The binder covered a surface of strands, loops and the C-terminal end of a BFN domain-containing protein from Thermofilaceae. All structures and changes in binding described here came from computation, and none was checked by experiment.

Target sequence: MSEEEVKYYKADIAGLYPIKVPQPEGEQTAYLLLLETAEWKDKALPIIIGENEGLAIQSALMGVKYERPMTHDLIVSILDALGVEVEKVSIDALLNNSVYTATIYLKRTVNGKVEEINVDSRPSDGIAIAVRTGSPIYVAAHLEKHARRLEELGI

Starting minibinder, 69 residues: QEEEEEEEEYEEKLYEIAERYGRLFVLEVNGKILLYMLVNGELSIIAAGDEEVDLEEAVRKAEELARRQ

Structure prediction before any mutation:
């Protein structure tokens, strides 16, 4: 396998939909997250995320404030207090055709030097943070094979 | 009655296929119901409808998706 660098495309959120997971003892709520990029015409990458993580992204997108701050609001506040910037978030891989992985790219300036710190993340957490900070989101180009045409999704 | 019993049979079969091969999701949007199955990282529609979905169609498509593995 080549050790070539992974290529990334800038992504935007094309949609975020509450969905139901039918189960014998009722149903659970999850979210369908759609990521799009200019390079994937008429396609979106669908990612299933949990209820709490979907709410975190939804609240940030809609500007909704809850009486209690959400965990992701607290995380951003801590980063701000430490002078740490969220540079970007990348969606990197789908491991075993099952689990998407992401990276949060952090940076800070200490004594005139830029320090970069990368944190492994779930896509849902990384995206929830990126939307709050206005940071760009990227997707690995090789994930196109998991992207679906919008008409195939019925949306 | 007879139609209701057939729907229960198809529903049970759909859960069996999903348990073995993937996961089911339901999206209600714009007055439509979309039934998805996720198999090996691929999300596919297996039925769609206005107030309900055709469970027989869902089973047929779920079986087709399972066979492509």

The binder's first strand lay along target residues Y17 to P22, with a backbone hydrogen bond joining binder V26 to target K20. Its first helix also met target P22. The second strand reached target L153 and G154, while the third touched target L32, P46, R148 and L153. Each round made replacements in the baseline, the best design up to that point.

## Round 1: K32N/L38V

With K32N/L38V, the design ranked far worse. Binder K32 had hydrogen-bonded to the backbone of target G154, and L38 had grazed target I48. Both side chains became shorter, but the variant could not be placed reliably, and neither replacement could be blamed individually.

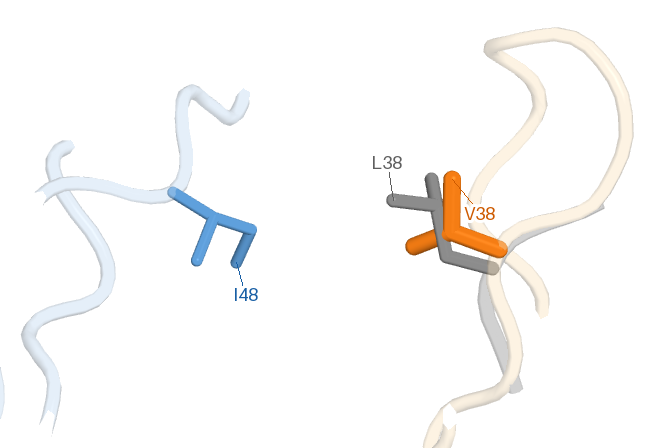
Binder L38V beside target I48, with the old side chain in gray, the new in orange and the target in blue. Only one of the repeated predictions is pictured each time, with dashes for its possible hydrogen bonds; the text counts only contacts that most of the models share.

## Round 2: Y15S

Y15S made the modelled interaction much weaker. In the binder's first helix, tyrosine had rested against target P22, whereas serine kept no lasting contact. Binder I45 also lost its packing with target L153. Aromatic rings sit well against proline, so removing this one may have loosened the starting design's fit.

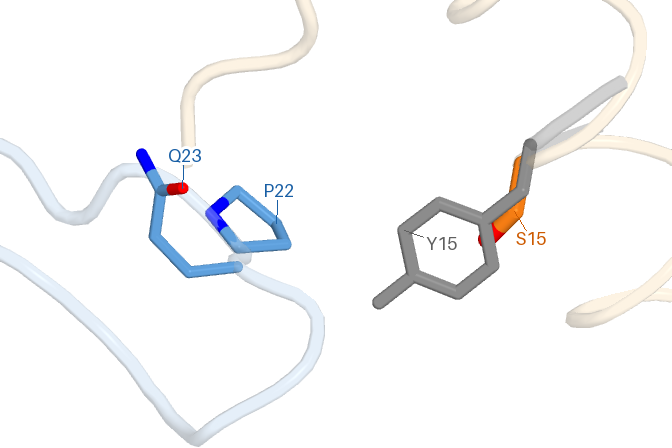
Binder Y15S with target P22 and Q23.

## Round 3: L43S

By the model, L43S left the design far less likely to bind. This third-strand leucine had nestled against target L32 and P46, and with serine no dependable arrangement emerged. A small polar side chain probably could not cover that hydrophobic patch.

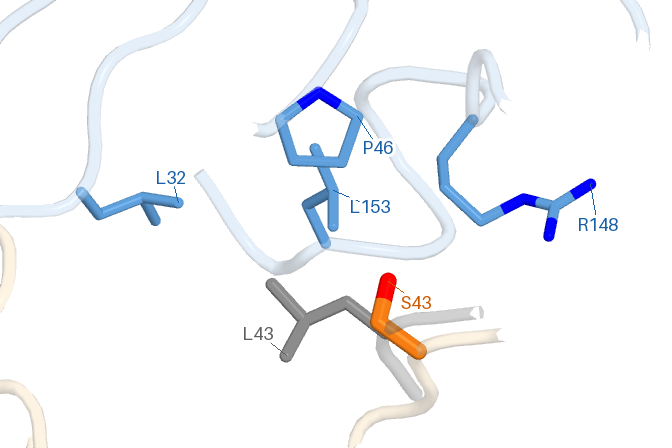
Binder L43S, overlaid on the baseline's pose, with target L32, P46, R148 and L153.

## Round 4: Y36E/L43G

The modelled interface deteriorated sharply with Y36E/L43G. Binder Y36, on the second strand, had packed against target L153 and hydrogen-bonded to its backbone, while glycine removed the L43 side chain altogether. The variant's placement was uncertain. Given round 3, losing the leucine may have sufficed, so the cost of Y36E remained unknown.

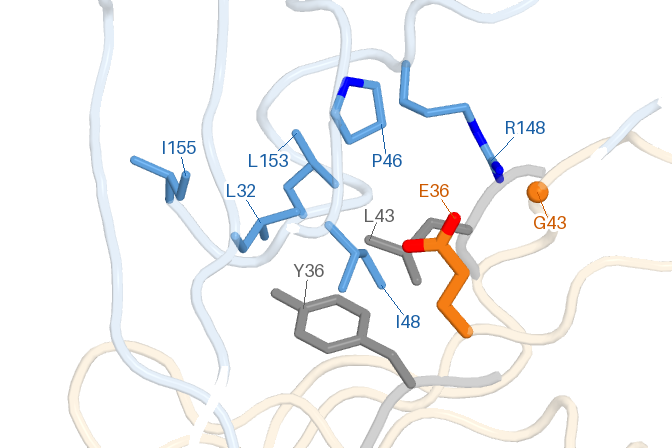
Binder Y36E/L43G with target L32, P46, I48, R148, L153 and I155.

## Round 5: L24A

L24A ranked far below the baseline, which was still the starting design. The first-strand leucine had pressed against target P22. Alanine only skimmed target V21 and P22, and binder V26 lost its packing on that proline too, suggesting that bulk at position 24 helped seat the strand.

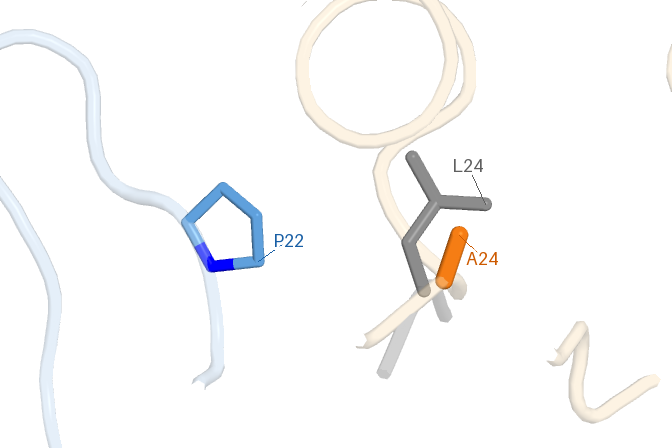
Binder L24A next to target P22.

## Round 6: I45L

I45L improved the modelled interface and was carried forward. On the third strand, isoleucine had packed against target L153, whereas leucine lightly brushed target E152, L153 and G154. Moving the side chain's branch point may have eased the fit, but these lighter contacts did not explain the gain.

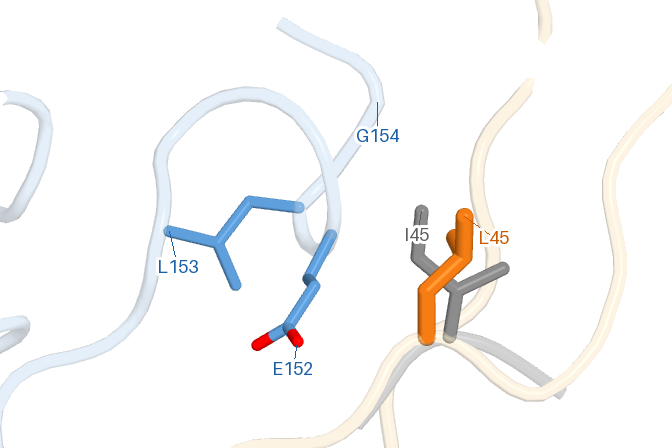
Binder I45L with target E152, L153 and G154.

## Round 7: L14A/L38Y

The modelled interaction weakened with L14A/L38Y. Binder helix residue L14 had leaned on target P22, which alanine scarcely reached. Tyrosine at binder position 38 extended beyond target I48 to L94, S98 and Y100, but touched them all only faintly. Lost packing, an awkwardly large ring or both could have been responsible.

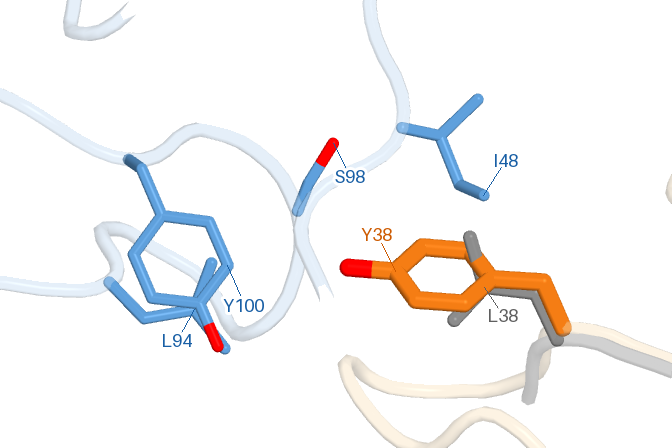
Binder L38Y among target I48, L94, S98 and Y100.

## Round 8: E12R/L24I

E12R/L24I ranked better and became the baseline. Binder helix position 12 had no persistent target contact with either charge. At position 24, packing against target P22 gave way to glancing contacts with target K20, V21 and P22, and binder V26 stopped packing on the proline. Isoleucine retains hydrophobic bulk and suits strands, but the contacts did not account for the improvement, and neither replacement was tested alone.

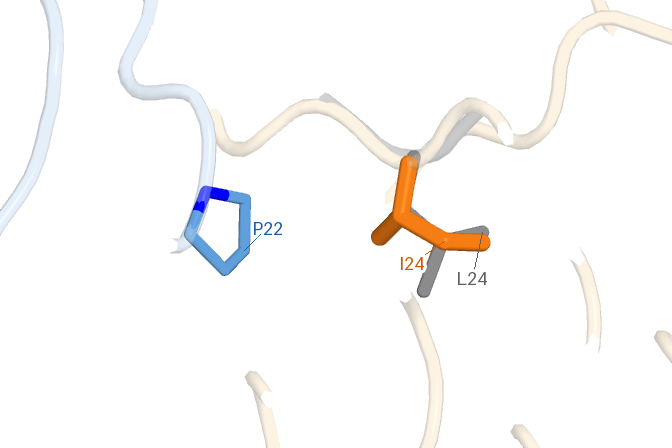
Binder L24I beside target P22.

## Round 9: V26M/L34F

V26M/L34F made binding less likely, by the model. Methionine kept the backbone hydrogen bond to target K20 and added packing there, while phenylalanine lay against target G154 as leucine had. Binder E42 gained a salt bridge with target R148, but binder K32 lost its hydrogen bond to G154. The larger ring may have disturbed the second strand, although methionine could also have contributed.

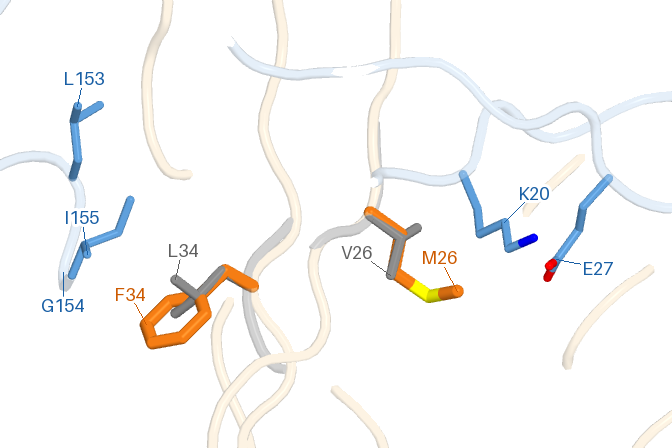
Binder V26M/L34F with target K20, E27, L153, G154 and I155.

## Round 10: R23P/V26M

With R23P/V26M, the modelled interface deteriorated. Proline in the binder's loop gave up arginine's faint contact with target I48, and M26 retained the backbone bond to target K20. Target P22 gained packing from binder I24 but lost it from A18. Methionine had now appeared in two poorer variants, though proline's rigid backbone offered another explanation here.

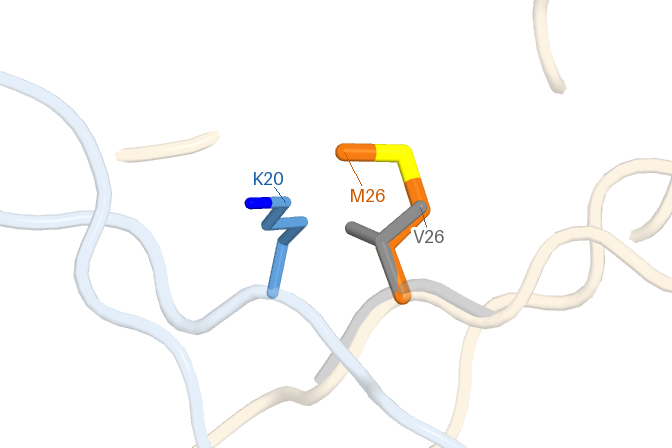
Binder V26M next to target K20.

## Round 11: Y15A

Y15A ranked about level with the baseline, which was retained. Tyrosine had covered target P22, Q23 and P24, and alanine still met the latter two. Binder I24 and V26 now packed against P22, and binder E19 against target P24, perhaps compensating. The ring was thus dispensable here. The contrast with Y15S might reflect alanine's greater preference for helices, or the changed baseline.

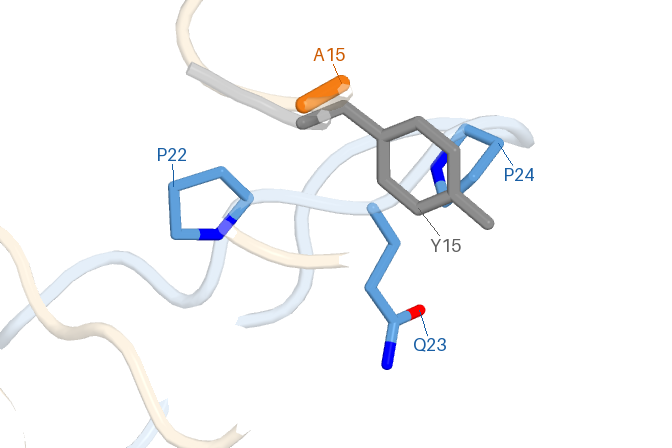
Binder Y15A with target P22, Q23 and P24.

## Round 12: V26I

The modelled interaction was essentially unchanged by V26I, which was not kept. Isoleucine preserved the backbone bond to target K20 and added packing against target P22. Both side chains are hydrophobic and branch near the backbone, and valine apparently already supplied what this strand position needed.

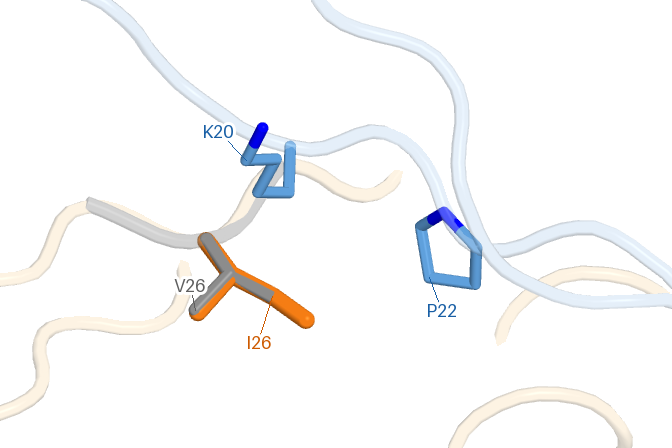
Binder V26I with target K20 and P22.

## Round 13: E11I/V29H

E11I/V29H was about as likely to bind as the baseline, by the model, and was set aside. Binder E11 had sat near the like charge of target E27, while isoleucine made no stable contact. Binder H29 kept valine's packing against target Y17 and also reached target I155. Elsewhere, binder E42 formed a salt bridge with target R148 and binder L45 packed against target L153, but binder K32 lost its bond to target G154. Gains and losses may have cancelled.

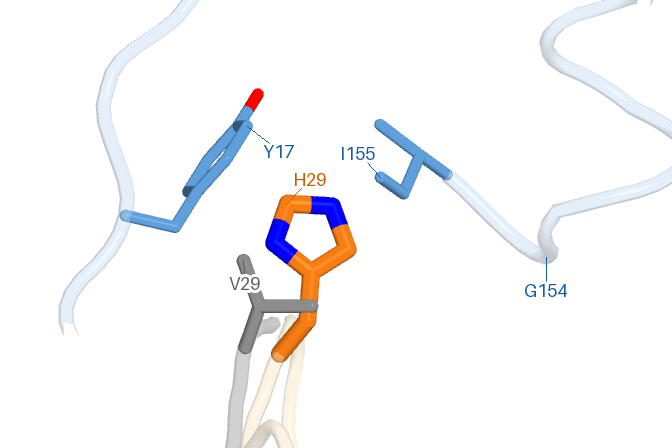
Binder V29H with target Y17, G154 and I155.

## Round 14: Y15M

Y15M left the ranking much the same, so tyrosine stayed. Methionine held on to target P22 and Q23, while binder E19 took over the contact with target P24. Binder V26 gained packing against P22, and binder E42 paired with target R148. A flexible nonpolar side chain seemed an adequate substitute for the ring.

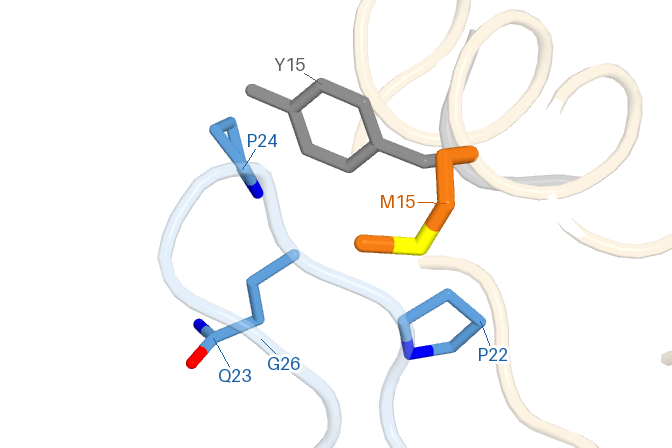
Binder Y15M with target P22, Q23, P24 and G26.

## Round 15: V26T

V26T weakened the modelled interaction. The backbone bond to target K20 survived, but binder A18 no longer packed against target P22. Threonine resembles valine in shape, with a hydroxyl in place of a methyl. Since isoleucine had been tolerated, polarity was the likely problem.

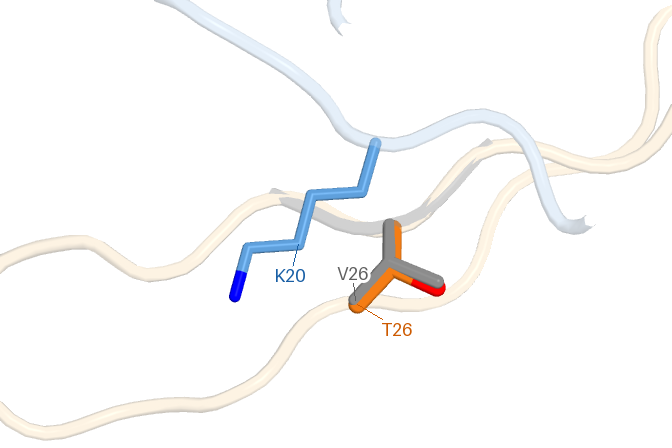
Binder V26T beside target K20.

## Round 16: F25I

The design ranked worse with F25I. From the first strand, phenylalanine had spanned target I19, V21 and I48. Isoleucine kept I19 and I48 but lost V21, although binder I24 gained packing against target P22. The broad ring probably covered this hydrophobic surface more fully.

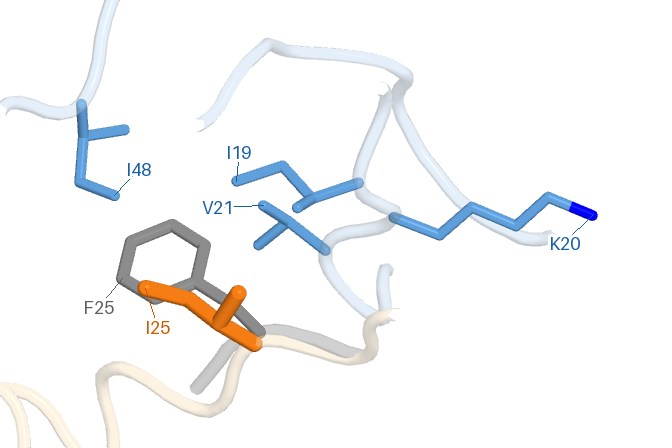
Binder F25I with target I19, K20, V21 and I48.

## The resulting design and what the target favored

The best design came from round 8. It carried E12R/L24I/I45L, ranked far better than the start and had a confidently predicted interface.

Final sequence: QEEEEEEEEYERKLYEIAERYGRIFVLEVNGKILLYMLVNGELSLIAAGDEEVDLEEAVRKAEELARRQ

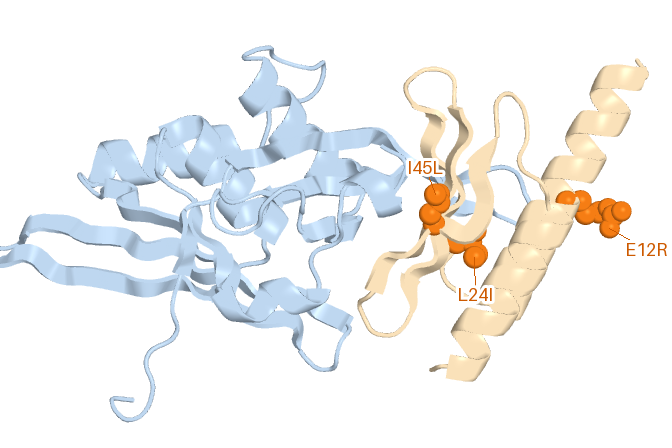
The final complex, with the target in pale blue, the binder in pale orange and side chains that differ from the start as orange spheres.

The predictions favored a binder strand paired with the backbone of target K20 and lined with hydrophobic side chains: leucine or isoleucine at 24, phenylalanine at 25, and valine or isoleucine at 26. On the third strand, they favored leucine at 43, over target L32, P46 and I48, and leucine at 45. Binder K32, L34 and Y36 held target L153 and G154, and binder L27 covered target Y17, I19 and I155, though their individual contributions were not isolated. In the improved binder, helix position 15 accepted tyrosine, methionine or alanine.

The predictions argued against alanine at binder position 24, isoleucine at 25, threonine at 26, and serine at 43 or, at least in the starting design, at 15. Methionine at 26 and replacements at 38 were suspect, but appeared only in pairs. Overall, the model favored keeping the hydrophobic patches covered with well-fitting side chains, and extra contacts alone did not ensure a better rank.